# Notebook: a minibinder for a DUF2591 domain-containing protein

The target is a DUF2591 domain-containing protein from Gammaproteobacteria.

Target sequence: MSEKLKTIKLSGAALDWAVATVEEKLMKLDPMGFGNTANGGWWLIDDISQPTKKIGSISKLGYSPSQNWDQGGPLIEKHQLYTMHYKGGLHPSEPWFSHNETEKFYGIGETLLIAACRAIVVAKFGEFIEVPESLISQGVANEQTNR

Starting binder, a 70-residue minibinder: MGKIKRVTVYKNVSEDGDDVIVVALEDGRRYYFLAPNPEEMDVDSALQSGLSDEELERLIEEAKRYLREQ

Co-folded model of the target and the binder:
């Protein structure tokens, strides 16, 4: 089951999942069959369907480009993103603005990586994206309560 | 002031619905403005440019001209 969310408001695991989708990564829900959120969830898989990194996890075995510079930094270069920081003008809690000048898409965010990942996802999917519901409680809750 | 390469308008970016206008020069410099729309750009809409008021006024006029000619 999935839900349609505003792309520019994605956060957490939902944002990381959307980035993985843009990057055409192979993914599978609960590939080890644990049936719980601690060990289940969405995973990147390799070419023999073995799980490699858990979407949204900040651990060593996580895929979280919106929080991990080793994963997110190369995306900024690949997608030729420009960034600007201005705490007072755009939004006090989301002062980072990321964009590609040749396209009219952007992301804003609390951090540079969040803004950059949102820009990448908006460029691919536009204003809305269908996100698996299992990822929504993390992203939607953060968007709704802490903004 | 250098020659404008492109002016890009991102509509309704801020919480208040203001636009972000990015003025890119041929030499690689970029200047950002936050205004309700491009025609309302002024010296006070510039974001941390390092330019004098006179330089900003000239840049803004050139940017507005560029957009009208599109």

Everything said here about structure and binding is a structure prediction model's presumably reasonable guess; none of it has been measured.

## Strand 3 of the binder, around Tyr32

The mutant Y32F is predicted to be harmful, by a wide margin, so the starting design stays the parent. In the parent, the binder's Tyr32 lies against the target's Met84, Phe97 and His99, and also hydrogen-bonds to His99. Phenylalanine keeps the aromatic ring but has no hydroxyl, and the model no longer finds a placement it trusts. Since this is the only change, the lost hydroxyl is the likely cause.

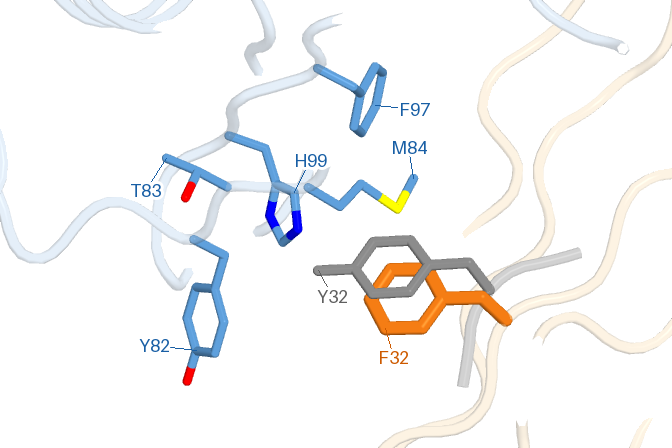
Close-up of Y32F near the target's Met84, Phe97 and His99, with the old side chain in gray, the new one in orange and the target's residues in blue. Here and below, any dashes link polar atoms that lie close in one sampled model; the text goes by what most predictions agree on, which may be fewer bonds.

The next mutant combines T8S, V9I and Y32R. Together they are predicted to be very harmful, and none is kept. In the parent, the side chain of the binder's Thr8 hydrogen-bonds to the backbone of the target's Glu101, Val9 only grazes Lys104, and Tyr32 holds the contacts described above. With all three changed, no reliable placement emerges. Arginine at 32 replaces an aromatic ring with a long charged chain, a poor match for Met84 and Phe97, so it is the leading suspect. The trial cannot clear the other two mutations.

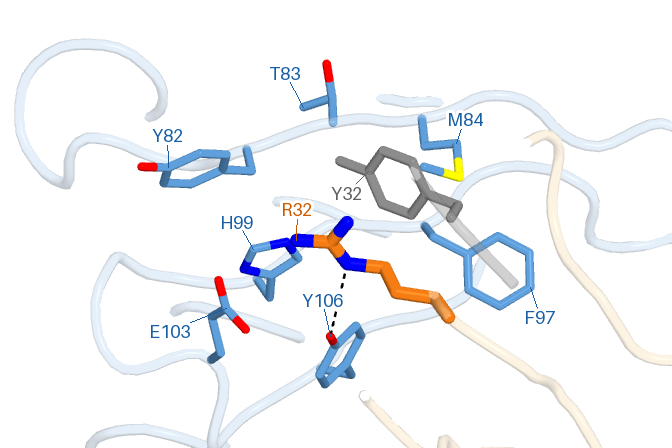
Close-up of Y32R, with the target's Met84, Phe97, His99 and Glu103 among the residues drawn.

## Strand 2 and the binder's Val22

V22I is predicted to be plainly harmful, and the parent is unchanged. The binder's Val22 rests on the target's His99. Isoleucine keeps that contact and adds one with Glu103, yet the neighbors rearrange. The binder's Arg6 gains a salt bridge with Glu103 and a hydrogen bond to the backbone of Glu101. Thr8 gives up its bond to the Glu101 backbone for one to Glu103. Tyr10 loses both its packing and its hydrogen bond on His99. One reading is that the slightly larger side chain disturbs Tyr10's hold on His99, which the new polar contacts do not repay.

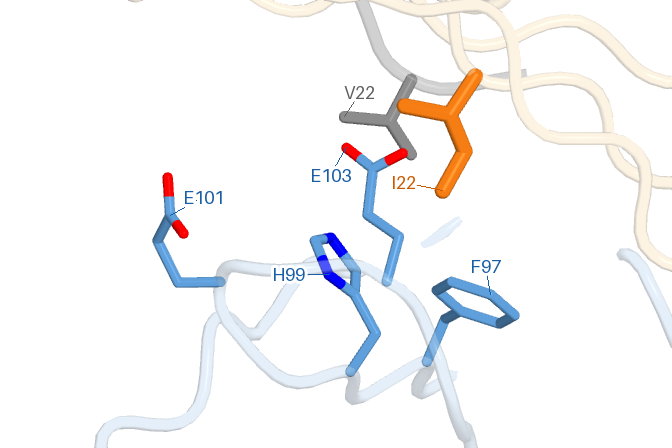
Close-up of V22I, with the target's Phe97, His99, Glu101 and Glu103.

The mutant V9T, V13A, Y32H is predicted to be harmful by a large margin, and all three mutations are dropped. The parent's Val13, in the loop after strand 1, packs against the target's Phe97 and Tyr106; Val9 has only a slight contact with Lys104. Alanine at 13 offers less hydrophobic surface, and histidine at 32 has a smaller, more polar ring than tyrosine. Either could weaken the fit, but the mutations came together and the model gives no dependable pose from which to separate them.

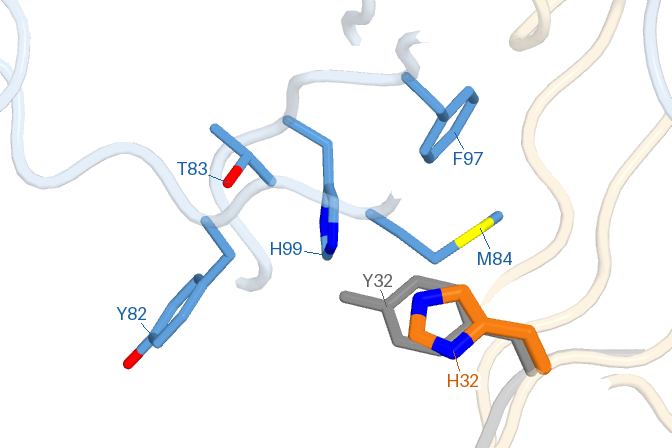
Close-up of Y32H, laid onto the earlier design's pose, near the target's Met84, Phe97 and His99.

## Strand 1 and the loop that follows it

K11I, V13D and Q48L make up the next mutant, which is predicted to be strongly harmful; the parent stands. Two of the replaced residues do little in the parent: the binder's Lys11 lightly touches the target's Tyr106, and Gln48 lightly touches His85. Val13 does more, packing on Phe97 and Tyr106. Aspartate there would put a negative charge against two aromatic side chains, which is the likeliest source of trouble, though the shared trial leaves that unproven.

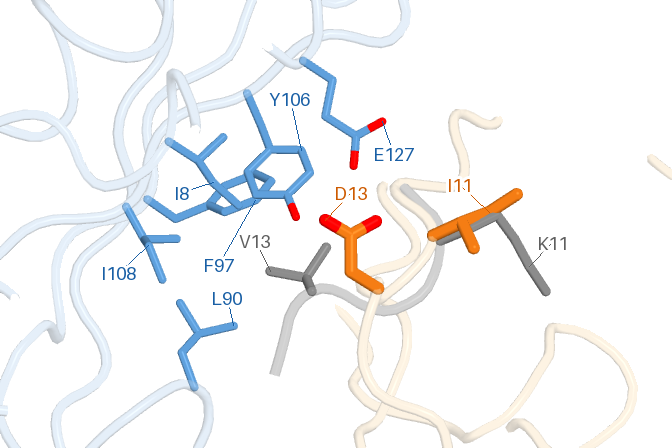
Close-up of V13D and K11I, laid onto the earlier design's pose, with the target's Leu90, Phe97, Tyr106 and Ile108 among the residues drawn.

Y10R, tried alone, is predicted to be very harmful and is not kept. The binder's Tyr10 has the broadest set of contacts in the parent. It packs on the target's Phe97, His99, Lys104, Phe105 and Tyr106, hydrogen-bonds to His99, and its side chain also bonds to the backbone of Asn100 and Glu103. Arginine can still form hydrogen bonds, but it brings no aromatic ring and adds a positive charge close to Lys104. That probably explains why the modelled interface is no longer trustworthy.

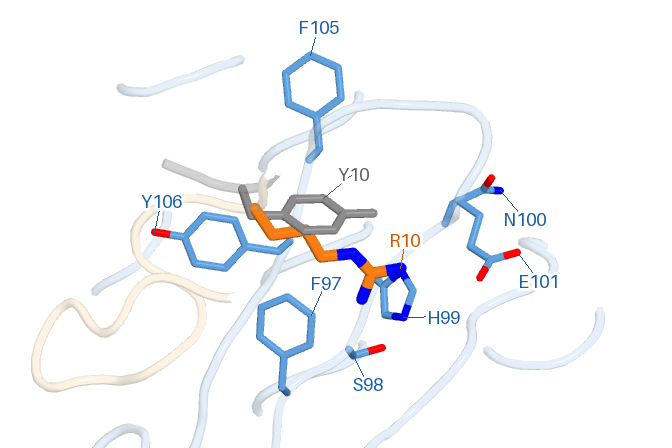
Close-up of Y10R, laid onto the earlier design's pose, with the target's Phe97, His99, Asn100, Phe105 and Tyr106 among the residues drawn.

## The loop carrying residue 47

L47Y is predicted to be helpful, by a clear step, and it is carried forward: the parent now has Tyr47. The binder's Leu47 packed on the target's Met84 and Tyr86. Tyrosine keeps both contacts, and its side chain adds hydrogen bonds to the backbone of His85 and Lys87. The likely benefit is a polar group gained without giving up hydrophobic contact. Elsewhere, the binder's Arg6 now forms a salt bridge with Glu101, Thr8 exchanges its bond to the Glu101 backbone for packing on Lys104, and Tyr10 loses its contact with Phe105.

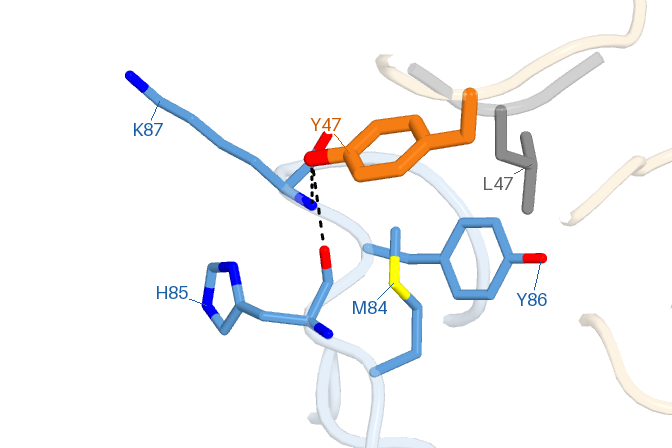
Close-up of L47Y, with the target's Met84, His85, Tyr86 and Lys87.

## The loop from 11 to 15, and strand 2 at residue 20

The mutant E15L, V20A, Y32P is predicted to be harmful by a wide margin, so the Tyr47 design remains the parent. There, the binder's Glu15 pairs backbone to backbone with the target's Leu90, makes a backbone hydrogen bond to His91, and packs on His91 and Pro92. Val20 packs on Phe97, and Tyr32 now reaches Tyr86 as well as its earlier partners. Proline at 32 removes the aromatic ring and hydroxyl and is generally a poor fit within a strand, so it is a strong suspect. With no confident placement, the shares of E15L and V20A stay unknown.

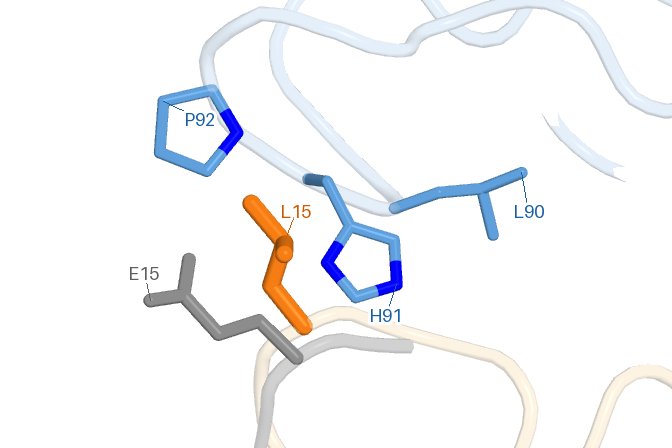
Close-up of E15L, laid onto the earlier design's pose, with the target's Leu90, His91 and Pro92.

K11P is predicted to be harmless, leaving the design about as good as before, and it is not carried forward. The binder's Lys11 had only a faint contact with the target's Tyr106, and Pro11 has the same. Little was at stake in the side chain, and the loop appears to accept proline.

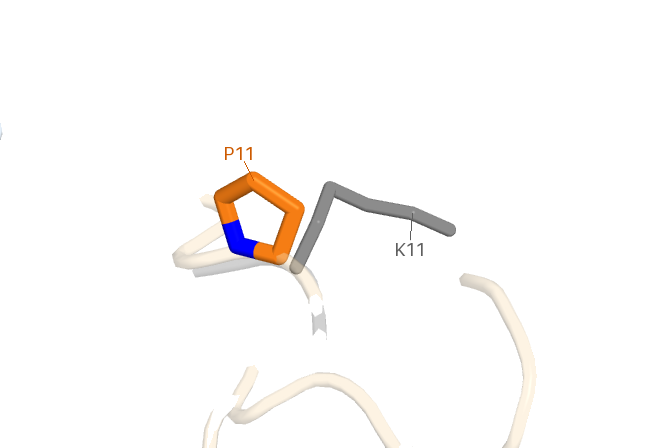
Close-up of K11P, where no target residue is close enough to be drawn.

V20L is predicted to be severely harmful by itself, and Val20 stays. In the parent this strand 2 residue packs on the target's Phe97. Leucine is just as hydrophobic but larger and branched farther along the chain, and the model loses its confident placement. Shape, rather than polarity, is the probable problem.

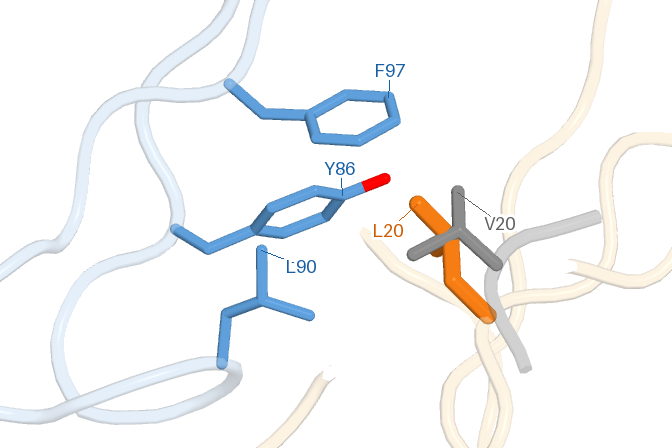
Close-up of V20L, with the target's Tyr86, Leu90 and Phe97.

S14T is predicted to be harmful to a plain degree, and the parent keeps Ser14. The binder's Ser14 packs on the target's Leu90, and so does Thr14. The recorded loss is elsewhere: Tyr47 no longer hydrogen-bonds to the backbone of Lys87. The contacts do not show how one extra methyl group in this loop would cause that.

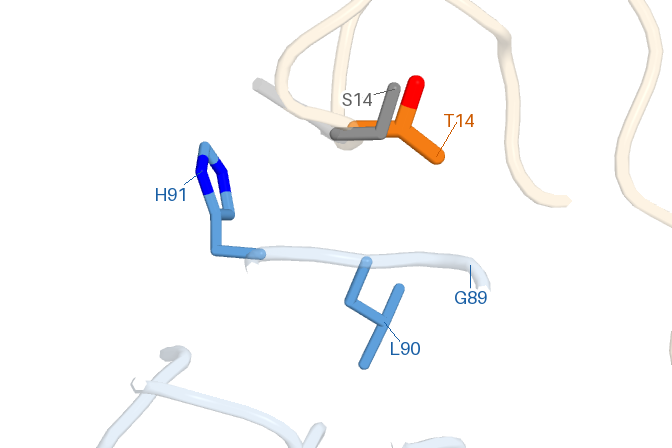
Close-up of S14T, with the target's Gly89, Leu90 and His91.

R6I, T8R and E15F come next as one mutant, predicted to be very harmful, and all are dropped. The parent's Arg6 packs on the target's Glu101 and forms a salt bridge with it, Thr8 packs on Lys104, and Glu15 makes the loop contacts already described. Isoleucine at 6 cannot replace the salt bridge, and arginine at 8 puts a positive charge near Lys104. Both are reasonable concerns, but no reliable pose remains to show which mutation matters most.

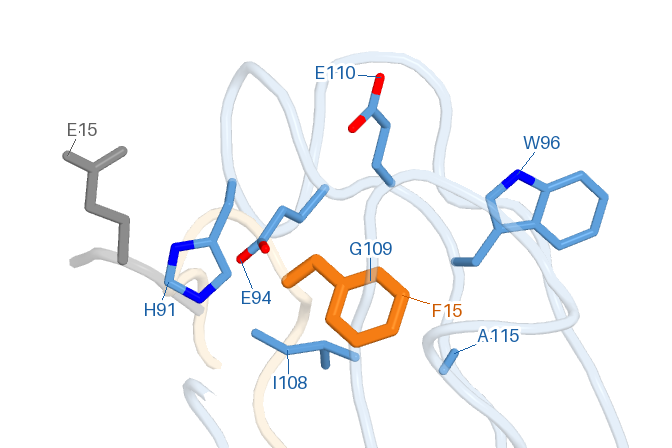
Close-up of E15F, laid onto the earlier design's pose, with the target's His91, Glu94, Trp96 and Ile108 among the residues drawn.

V20I is predicted to be strongly harmful, and Val20 is retained again. Here the contacts point the other way: the binder's Ile20 still packs on the target's Phe97 and adds Tyr86 and Leu90. Nothing in that list explains the result. It is a useful caution that more contacts need not mean a better predicted design.

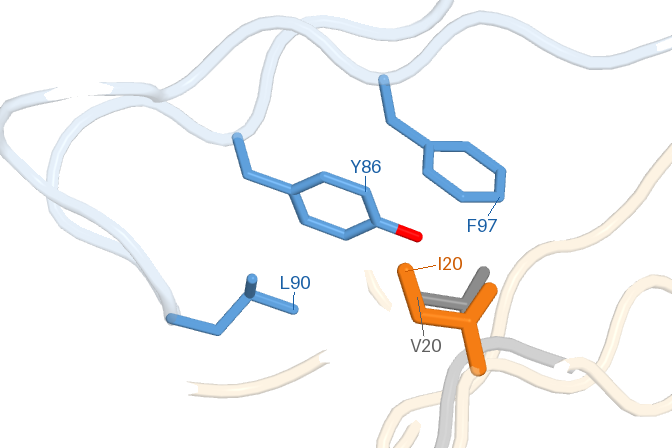
Close-up of V20I, with the target's Tyr86, Leu90 and Phe97.

The mutant T8A, V13A, E15D is predicted to be harmful by a large margin, and the parent is unchanged. The binder's Val13 now packs on the target's Leu90, Phe97 and Tyr106, and its backbone hydrogen-bonds to His91. Thr8 and Glu15 flank it with the contacts noted before. All three replacements are smaller, so lost contact surface is a plausible cause, but the blame cannot be divided.

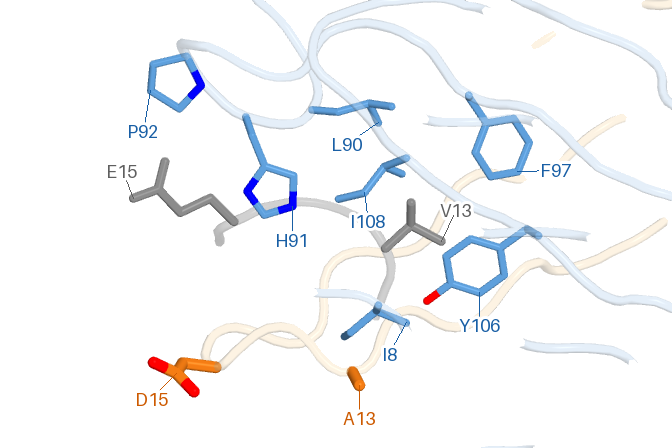
Close-up of V13A and E15D, laid onto the earlier design's pose, with the target's Leu90, His91, Phe97 and Tyr106 among the residues drawn.

K11P, E15Q and V20M form a mutant predicted to be very helpful. All three are carried forward, alongside Tyr47, in the new parent. The binder's Met20 keeps Phe97 and also packs on the target's Met84 and Leu90. Pro11 and its neighbor Asn12 each make a backbone hydrogen bond to Tyr106. Gln15 keeps the backbone pairing with Leu90 and the packing on His91 and Pro92, though the backbone bond to His91 is gone, as is Ser14's packing on Leu90. Methionine's long, flexible, hydrophobic chain may suit this greasy patch. K11P was neutral alone, but E15Q and V20M were never tried singly, so the gain belongs to the set.

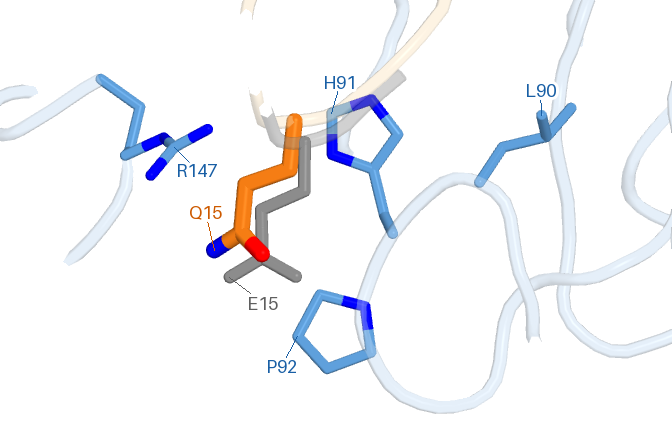
Close-up of E15Q, with the target's Leu90, His91, Pro92 and Arg147.

S14L is predicted to be very harmful, and Ser14 stays. In the new parent the binder's Ser14 has only slight contact with the target's Leu90 and His91. Leu14 packs firmly on Leu90, and Gln15 picks up Ile8, but Asn12 loses its backbone bond to Tyr106, and Val13 loses Phe97 and Ile108. The bulky side chain probably shifts the loop, costing its neighbors more than it gains.

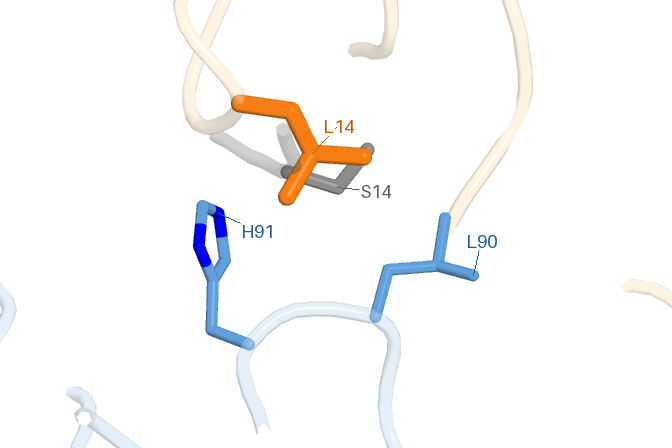
Close-up of S14L, with the target's Leu90 and His91.

## The charged end of strand 3

R30E is predicted to be harmful by a large margin, and Arg30 is kept. The binder's Arg30 hydrogen-bonds to the target's Tyr82, packs on it, and forms a salt bridge with Glu101. Glutamate reverses the charge, so attraction to Glu101 would become repulsion. That probably accounts for the loss of a confident placement.

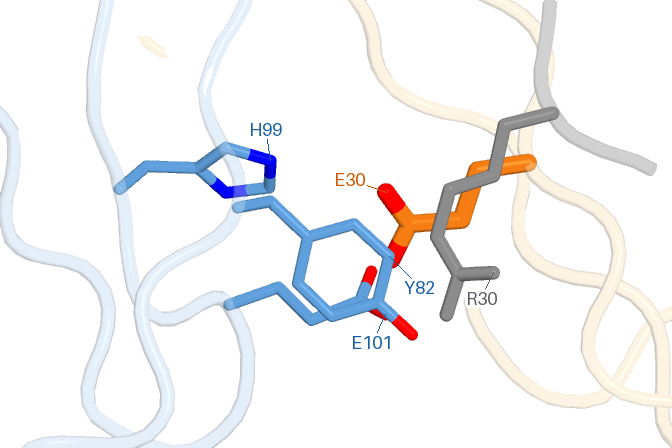
Close-up of R30E, with the target's Tyr82, His99 and Glu101.

## The best design

The best design is the current parent: the starting binder plus K11P, E15Q, V20M and L47Y. It is predicted to be far better than the start.

Best design: MGKIKRVTVYPNVSQDGDDMIVVALEDGRRYYFLAPNPEEMDVDSAYQSGLSDEELERLIEEAKRYLREQ

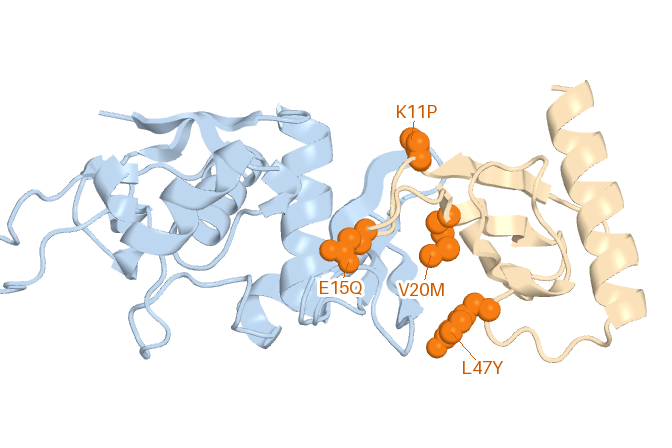
The whole final complex, with the target in pale blue, the binder in pale orange, and the side chains that differ from the start as orange spheres.

## What this target wants from a binder

The predictions favor tyrosine at binder positions 10 and 32, where a ring and a hydroxyl together serve the target's Phe97 and His99. Losing only the hydroxyl at 32 was severely harmful, as was arginine at 10. Arginine, histidine and proline at 32 also failed, though always in company.

Around the target's Met84, Leu90 and Phe97, they favor hydrophobic side chains of the right shape. Methionine at 20 belongs to the best set, while leucine and isoleucine each failed alone in the earlier parent. Valine suits 22, where isoleucine was worse, and 13, where alanine and aspartate appeared only in failing combinations. Tyrosine at 47 adds hydrogen bonds to the target's backbone while keeping its hydrophobic contacts.

Position 14 is best left as small serine: threonine was worse and leucine much worse. Proline is tolerated at 11. Glutamine at 15 came with the gain, but its own share is unknown; leucine, phenylalanine and aspartate there were tried only in failing groups.

Near the target's Glu101, the predictions favor positive charge. Arginine at 30 has direct support, since glutamate failed alone; the case for arginine at 6 rests on its contacts and one mixed mutant. Threonine at 8 is the safe choice, though its replacements were never isolated.

What to avoid, then, is negative charge facing Glu101, loss of the tyrosines, and added bulk in the tight loop at 14, even when it promises more contacts.